The target is a DUF2023 domain-containing protein from Pseudomonadota.

Target sequence: MTRPPVISYFSQYLYEYHKGVRLLFLLTMTPHEAMAVQKKLEKESVDYFIQKVSLTKVNVFFGRSACIETIRHIVTRPLVDLTPEQDFILGSLLGYDRIQQCERYLKQVKQVSNRLESVH

Starting antibody Fv, with VH and VL each numbered sequentially: VH: EVQLVQSGAEVKKPGSSVKVSCKASGGSFRKSKISWVRQAPGQGLEWMGAIWPEDGKTNYAQKFQGRVTITADESTSTAYMELSSLRSEDTAVYYCARQSLTSYYFKYWGQGTLVTVSS VL: NFMLTQPHSVSESPGKTVTISCTRSSGSIYNSSIQWYQQRPGSAPTTVIYEMFLRPSGVPDRFSGSIDSSSNSASLTISGLKTEDEADYYCQSADIISKIIVFGGGTKLTVL

Modelled complex:
């Protein structure tokens, strides 16, 4: 029986987590899929945080406890609405390239600055 | 599969102390968090504090700070809650509960231990 | 710290739907870890909802959880109400920074 695509990605990410390749992961899935993923995470003693996005979609973060506790503090709104600082913290924890994250941050801060100037 | 078994009911005099035990079987005792929750007759659930057995860190509700001591013995997979300077208001059923590390969810509960404080 | 406020009691007839609210006094309910426990007289609590909307194995799908960010509240909804659902219900959350656990005051559900 073929597993749903998100469960296949989850299995690969969980393997990478146990090998220490990455320490925080994010997957978007249905609430039903999240129940299956949550059971597996608890069985393997992996910390997680589940954010409701809509009636049909949730974000599942999993990884090291320190990362998950940090995410619970900073992800207080939809991911598209995060501040440049919150977005930078998240991207860094997800293991994105540090230079690319810095460039992304500076671009976002400049965009906020340009909007404030245009109001004047 | 995980089971929490608590020590038996106790009757205590005001001013004394009580120590309730909570023996865990199944699962990983080290990779859990054990909380103590009490419930006075006809009242709601009240969290007292918790311990992380792996490193022995504790966290207490402010109401019980200075009166409660929570400990754990990994070799016996047993947690203990000691409450001192007992008053009649401390008459309650005391529960231990095992927390998930990530969800603050009390998945497993002990059967409860009635502590009666009477003059 | 914060408080979780629940109605003291609710009642409804068998087969109907009841909703029990849990309002957080400060800090956002959004992304809070909210659990719901059922407690029958003389018994330890058991979980009916964890992480706002997840059900443990063995809990019927007529139990559901939700949140409303505008009222800063969570809700437990029980549809197809049965007489065996008569119990006390508690919501529970945590202060993520201080790690303090907070229970709501509890709601007595009567099935008439």
């Amino acid at each position: 029986m073929t597993r749903p695509p998100v469960i296949s990605y989850f299995s690969q990410y969980l393997y990478e987590y146990h090998k220490g390749v990455r320490l925080l992961f994010l997957l978007t899935m249905t609430p039903h899929e999240a129940m299956a993923v949550q059971k597996k995470l608890e069985k393997e003693s992996v910390d997680y945080f589940i954010q409701k996005v809509s009636l049909t979609k949730v974000n599942v973060f999993f990884g090291r406890s320190a990362c998950i506790e940090t995410i619970r503090h900073i992800v207080t709104r939809p991911l598209v609405d995060l501040t440049p600082e919150q977005d930078f913290i998240l991207g860094s924890l997800l293991g994105y390239d540090r230079i690319q994250q810095c460039e992304r941050y500076l671009k976002q801060v400049k965009q906020v600055s340009n909007r404030l100037e245009s109001v004047h | 599969e995980v089971q929490l078994v608590q020590s038996g009911a106790e009757v205590k005099k005001p001013g004394s102390s009580v120590k309730v035990s909570c023996k865990a079987s199944g699962g990983s005792f080290r990779k859990s968090k054990i909380s103590w929750v009490r419930q006075a007759p006809g009242q709601g659930l009240e969290w007292m504090g918790a311990i992380w057995p792996e490193d022995g860190k504790t966290n207490y509700a402010q109401k019980f700070q200075g009166r409660v001591t929570i400990t754990a013995d990994e070799s016996t997979s047993t947690a203990y809650m000691e409450l001192s300077s007992l008053r009649s208001e401390d008459t309650a059923v005391y529960y231990c509960a095992r927390q998930s590390l990530t969800s603050y969810y009390f998945k497993y509960w002990g059967q409860g231990t009635l502590v009666t404080v009477s003059s | 710290n914060f408080m979780l406020t629940q109605p003291h009691s609710v009642s409804e007839s068998p087969g109907k739907t009841v909703t029990i609210s849990c309002t957080r006094s400060s800090g956002s309910i959004y992304n809070s870890s909210i659990q719901w426990y059922q407690q029958r007289p003389g018994s330890a609590p058991t979980t009916v909802i964890y992480e706002m909307f997840l059900r443990p194995s063995g809990v019927p799908d007529r139990f559901s959880g939700s949140i409303d960010s505008s009222s800063n509240s969570a809700s437990l909804t029980i549809s197809g109400l049965k007489t065996e659902d008569e119990a006390d219900y508690y919501c529970q959350s945590a202060d993520i920074i201080s790690k303090i656990i907070v229970f709501g005051g509890g709601t007595k559900l009567t099935v008439l």

Every structure and binding outcome here is a computed prediction, not a measurement.

## Step 1: VL 30 and 99

Changing Y to E at VL position 30 and K to A at VL position 99 is predicted to weaken binding. In the parent (the best design so far, here the starting one), VL Y30 hydrogen-bonds to target Q51 and packs against T76 and R77, while VL K99 forms a salt bridge with target E69. The variant cannot be placed reliably on the target. Losing either the ring or the positive charge could be responsible, and neither substitution is kept.

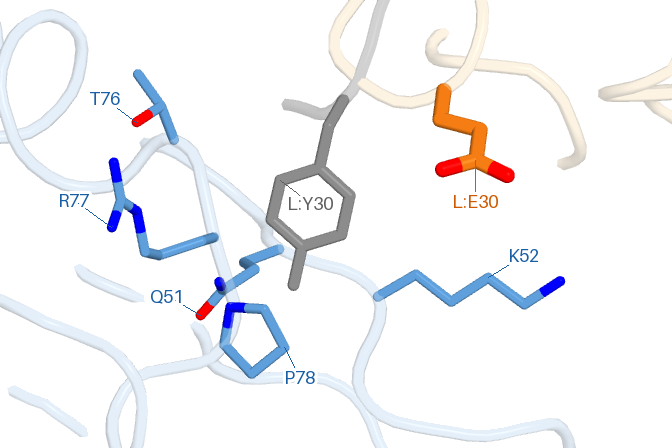
Y to E at VL position 30, with the old side chain in gray, the new one in orange, and target residues including Q51, T76 and R77 in blue. These views use one predicted model apiece and draw its polar contacts as dashes; the discussion ignores those that don't recur across predictions.

## Step 2: VH 102 and VL 53

Next come T to I at VH position 102 and F to Y at VL position 53; relative to the parent, predicted binding deteriorates. VH T102 rests against target D47 and Y48, and VL F53 against target I50, K52 and V58. Isoleucine removes a hydroxyl beside an acid, while tyrosine adds one to a largely nonpolar patch. Either could be a mismatch, but the variant's position is too uncertain to tell. The parent stays.

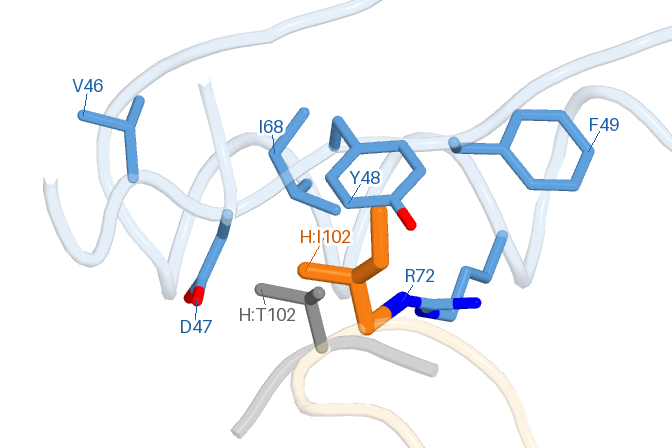
T to I at VH position 102, near target D47, Y48 and R72.

## Step 3: VL 96 and 99

The variant with I to H at VL position 96 and K to R at VL position 99 is expected to bind about as well as the parent. VL I96 packs against target R72 and H73, whereas histidine keeps only the R72 contact. VL R99 just grazes target E69, where lysine made a salt bridge. Keeping a positive charge nearby may be enough, although the substitutions could also offset each other. Neither is carried forward.

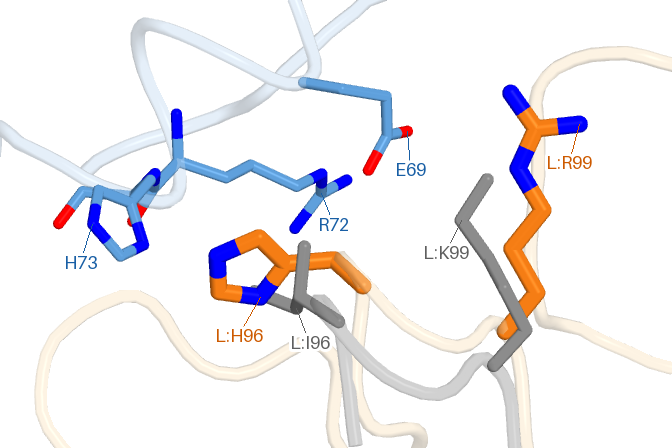
I to H at VL position 96 and K to R at VL position 99, with target E69, R72 and H73.

## Step 4: VL 31 and 54

Substituting N to L at VL position 31 and L to F at VL position 54 weakens predicted binding. VL N31 packs against target F49 and hydrogen-bonds to the backbone of V75, and VL L54 contacts target M35. No dependable complex emerges for the variant. Leucine cannot make the amide's hydrogen bond, and phenylalanine may crowd the methionine, but these effects cannot be separated. Both substitutions are dropped.

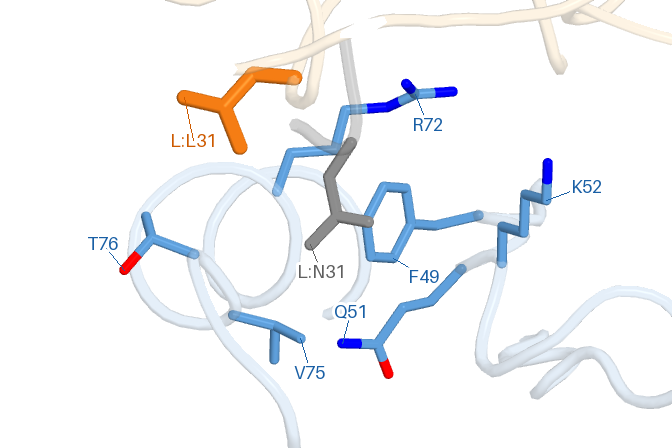
N to L at VL position 31, near target F49, V75 and T76.

## Step 5: VL 31

With N to Y at VL position 31 alone, computed binding falls below the parent's. Tyrosine can hydrogen-bond, but its hydroxyl sits much farther out than the amide that reaches the backbone of target V75. The new contacts are unresolved, so a preference for a compact polar residue is only an inference. VL N31 stays.

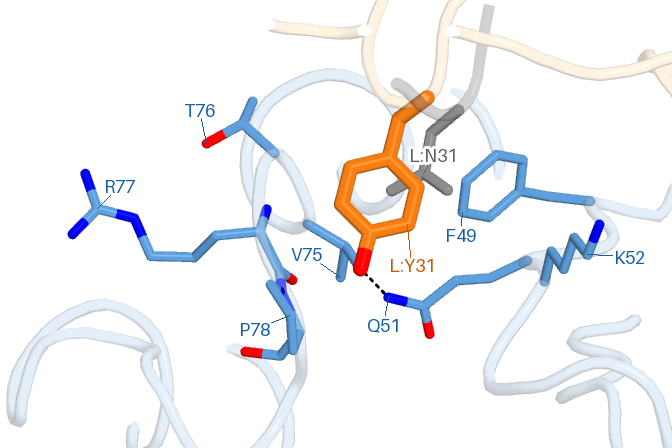
N to Y at VL position 31, with target F49, Q51, V75 and T76.

## Step 6: VL 30

The variant with Y to D at VL position 30 is expected to bind less tightly than the parent. Its placement on the target is uncertain. Aspartate might seem a natural partner for target R77, but it is probably too short to replace both the ring's packing on T76 and R77 and the hydrogen bond to Q51. The substitution is discarded.

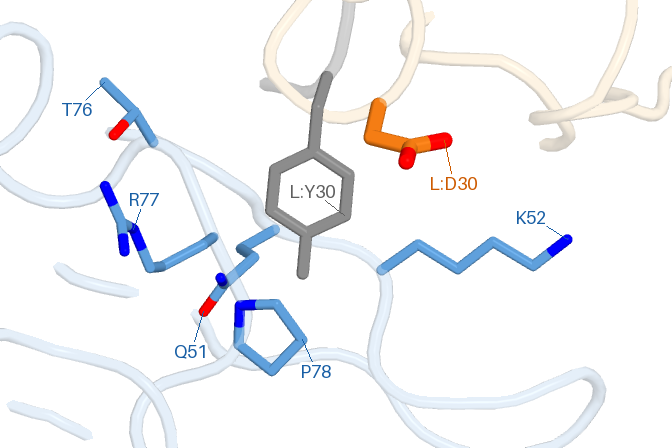
Y to D at VL position 30, beside target Q51, T76 and R77.

## Step 7: VL 30

Changing Y to R at VL position 30 is predicted to weaken binding. Arginine is long and can donate hydrogen bonds, yet it yields no trustworthy replacement for the contacts with target Q51, T76 and R77. Repulsion from R77 is possible, but since both charges do worse here, the simpler inference is that the neutral aromatic side chain matters. VL Y30 stays.

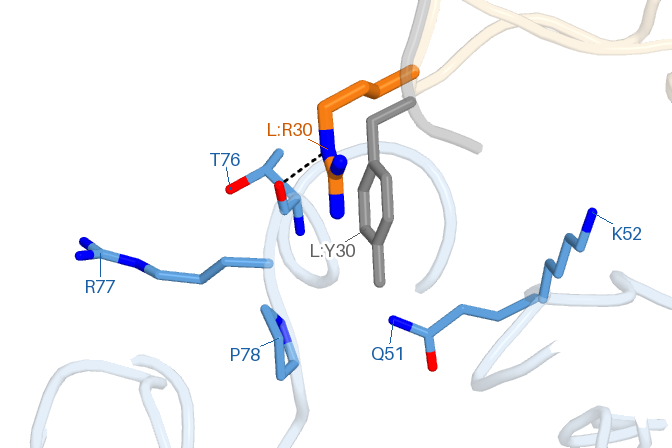
Y to R at VL position 30, near target Q51, K52, T76 and R77.

## Step 8: VL 31 and 97

This step pairs N to F at VL position 31 with I to N at VL position 97; relative to the parent, predicted binding deteriorates. Phenylalanine cannot reproduce the hydrogen bond from VL N31 to the target V75 backbone, and asparagine offers less nonpolar surface where VL I97 meets target H73. The result agrees with step 5, but with a second substitution and no clear bound arrangement, the cause remains open. Neither is kept.

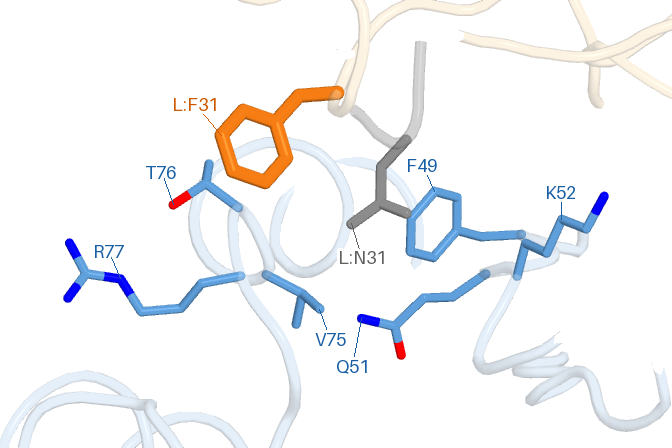
N to F at VL position 31, with the variant laid onto the parent's pose near target F49, V75 and T76.

## Step 9: VL 99

The variant with K to N at VL position 99 is expected to bind less tightly than the parent. Short, neutral asparagine cannot form the salt bridge to target E69, and the modelled complex becomes unreliable. Together with steps 1 and 3, this suggests that positive charge is useful at this position. The lysine stays.

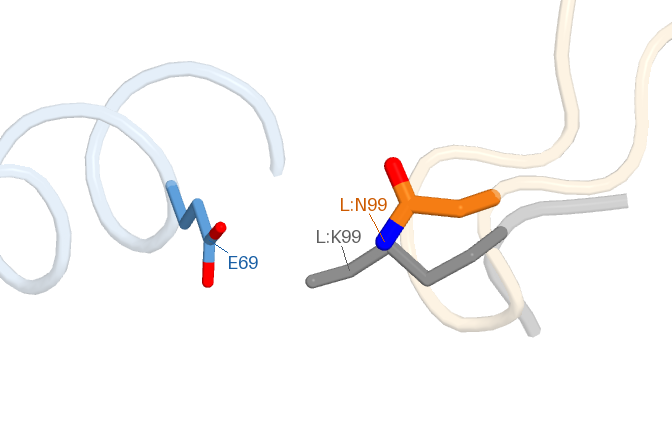
K to N at VL position 99, with target E69.

## Step 10: VL 30 and 31

Substituting Y to D at VL position 30 and N to D at VL position 31 weakens predicted binding. The ring against target T76 and R77 is gone, and aspartate, though close to asparagine in size, cannot normally donate a hydrogen bond to the V75 backbone. No new contacts can be assigned with confidence. Because the first substitution is already unfavorable alone, this says little about the second. The parent is unchanged.

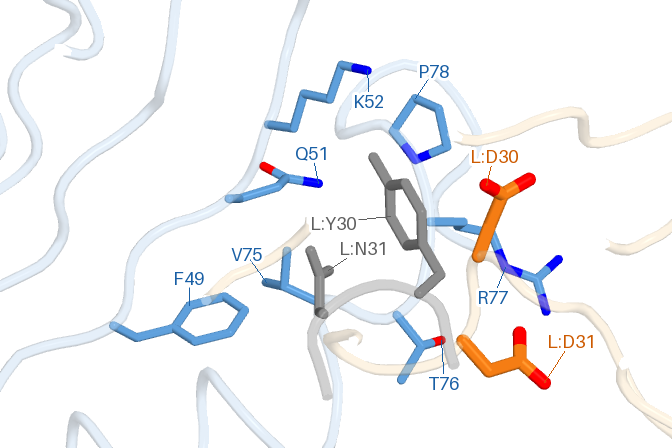
Y to D at VL position 30 and N to D at VL position 31, near target F49, Q51, V75 and R77.

## Step 11: VH 101

With L to F at VH position 101, predicted binding improves over the parent. Leucine only brushes target D47, whereas phenylalanine packs against it, probably because the broad ring spans the gap better. Elsewhere, VH K31 gains contact with target S45, while VL E51 loses its salt bridge to target R72 and VL I97 its packing on target H73. Those VL contacts therefore look expendable. The VH F101 variant becomes the parent.

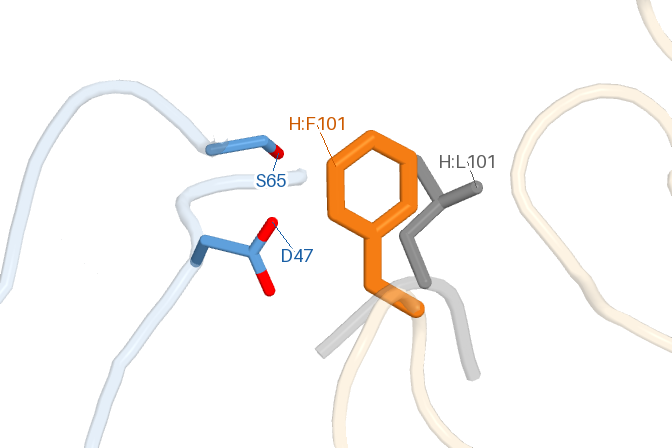
L to F at VH position 101, with target D47 and S65.

## Step 12: VL 97

The variant with I to F at VL position 97 is expected to bind about as well as the parent. The ring restores packing on target H73, which isoleucine now hardly reaches. VH T102 also gains a hydrogen bond to target R72, but VH K31 loses its packing on target S45. The gains and the loss may cancel, and the substitution is not kept.

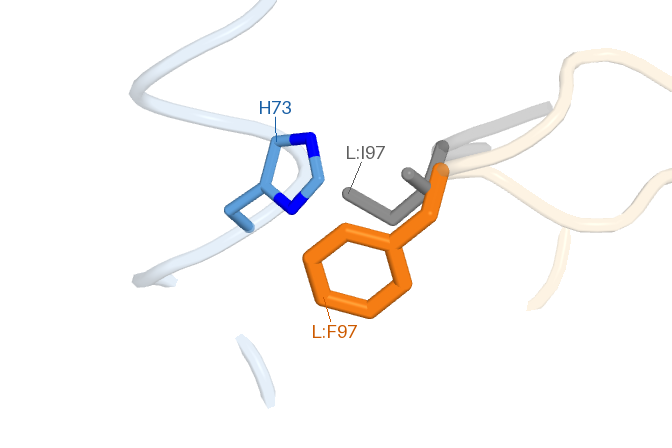
I to F at VL position 97, beside target H73.

## Step 13: VH 101 and VL 28

Changing F to L at VH position 101 and S to N at VL position 28 is predicted to weaken binding. The reversion removes the ring that packs on target D47, undoing step 11. VL S28 has no consistent target contact, so the contacts do not explain why this variant cannot be placed reliably when the starting design can. The parent stays.

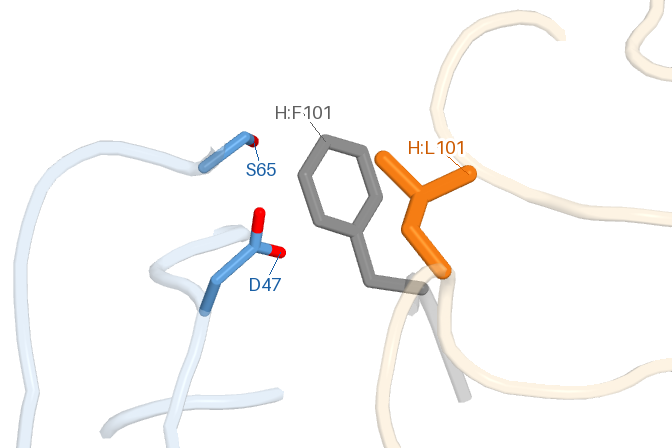
F to L at VH position 101, with target D47 and S65.

## Step 14: VH 28 and 100

Here S to N at VH position 28 accompanies S to F at VH position 100; relative to the parent, predicted binding improves greatly. VH S100 scarcely reaches target E42, but phenylalanine lies across E42, S45, V46 and Y48, where a helix leads through a loop into a strand. VH N28 hydrogen-bonds to target S45, where serine had no steady partner. VH T102 also gains a hydrogen bond to target R72, while VH K31 loses its packing on S45.

The ring plausibly covers surface that serine leaves open, and the amide adds reach, but neither can take sole credit. Both enter the new parent, alongside VH F101.

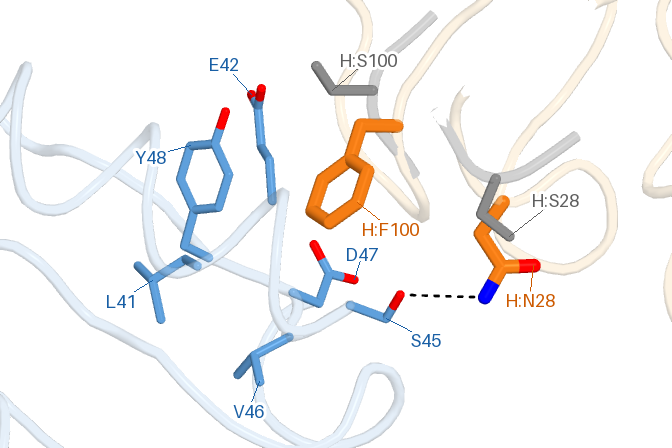
S to F at VH position 100 and S to N at VH position 28, with target E42, S45, V46 and Y48.

## Step 15: VH 101

The variant with F to L at VH position 101 is expected to bind more tightly than the parent. VH F101 now packs against target S45, V46 and D47. Leucine keeps V46 and D47, and VH K31 regains its contact with S45.

This reverses the preference seen in step 11. With a ring now at VH position 100, a smaller, more flexible neighbor may let the loop settle better, so a substitution is worth retesting once its surroundings change. The VH L101 variant becomes the parent.

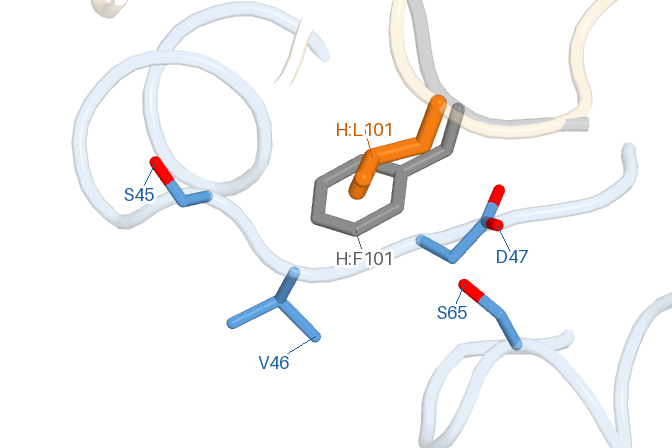
F to L at VH position 101, near target S45, V46, D47 and S65.

## Step 16: VH 100 and VL 56

Substituting F to L at VH position 100 and P to A at VL position 56 weakens predicted binding. VH L100 retains target E42 but gives up S45, V46 and Y48, although VH L101 picks up S45. VL A56 loses the proline's glancing contact with target M35. The reduced coverage at VH position 100 seems the likelier cause, but removing proline could also loosen the VL loop. Neither substitution is kept.

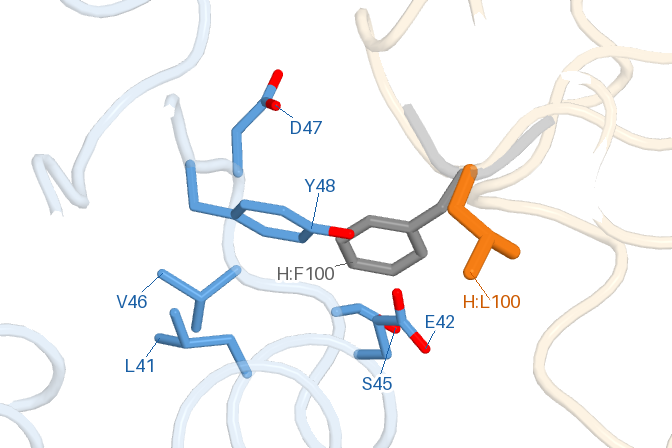
F to L at VH position 100, with target E42, S45, V46 and Y48.

## Step 17: VH 101

With L to S at VH position 101, computed binding falls below the parent's. Serine still contacts target D47 and adds hydrogen bonds to D47 and S65. However, the packing on target V46 disappears, as does the hydrogen bond from VH T102 to target R72. New hydrogen bonds must compete with water, and these apparently do not repay the losses. Leucine stays.

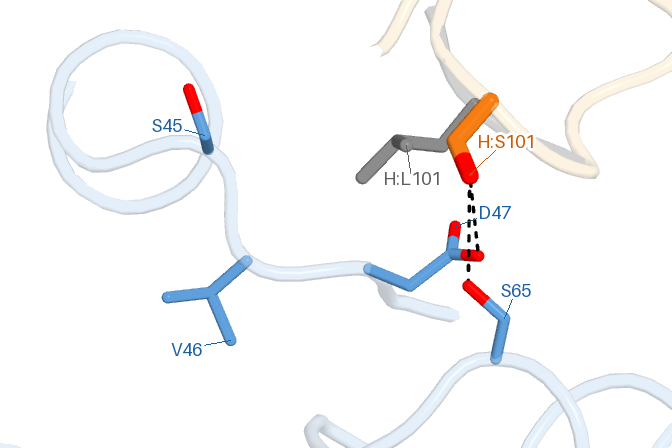
L to S at VH position 101, near target V46, D47 and S65.

## The resulting design

The best design overall is the one from step 15: VH: EVQLVQSGAEVKKPGSSVKVSCKASGGNFRKSKISWVRQAPGQGLEWMGAIWPEDGKTNYAQKFQGRVTITADESTSTAYMELSSLRSEDTAVYYCARQFLTSYYFKYWGQGTLVTVSS VL: NFMLTQPHSVSESPGKTVTISCTRSSGSIYNSSIQWYQQRPGSAPTTVIYEMFLRPSGVPDRFSGSIDSSSNSASLTISGLKTEDEADYYCQSADIISKIIVFGGGTKLTVL

It differs from the start only by S to N at VH position 28 and S to F at VH position 100. Its predicted binding is far better than the starting design's, with moderate confidence in the modelled interface.

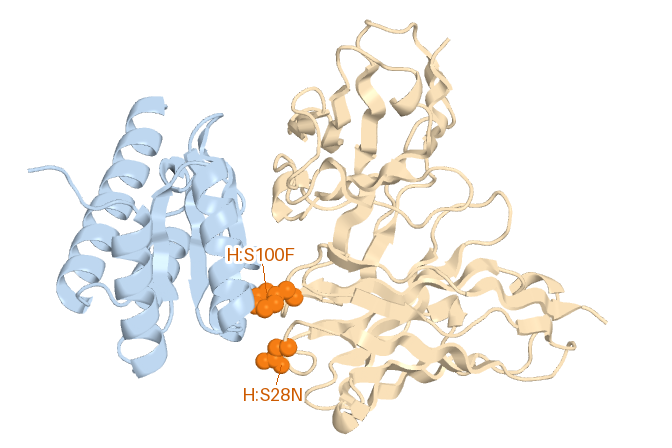
The whole final complex, with the target in pale blue, the binder in pale orange, and the changed side chains VH N28 and F100 as orange spheres.

The predictions favor a binder that covers the target from E42 to Y48 with CDR-H3. That means an aromatic ring at VH position 100 and, beside that ring, a medium-sized hydrophobic residue at 101, where leucine beats both phenylalanine and serine. Polar contacts surround this patch: VH N28 hydrogen-bonds to target S45, VH T102 to target D47 and R72, and VH K107 forms a salt bridge with target E42, though none is tested alone.

In VL, the predictions favor keeping tyrosine at 30 and compact, polar asparagine at 31, both of which end up against target T76, along with a positive charge at 99 facing target E69. VL Y50, F53 and L54 complete the interface around target Q38, I50 to K52, and V58. Extra bulk at VL 97 brings no predicted gain. The changes to avoid, on this evidence, are charged residues at VL 30, bulky ones at VL 31, neutral ones at VL 99, and any that give up hydrophobic coverage of target V46 and Y48.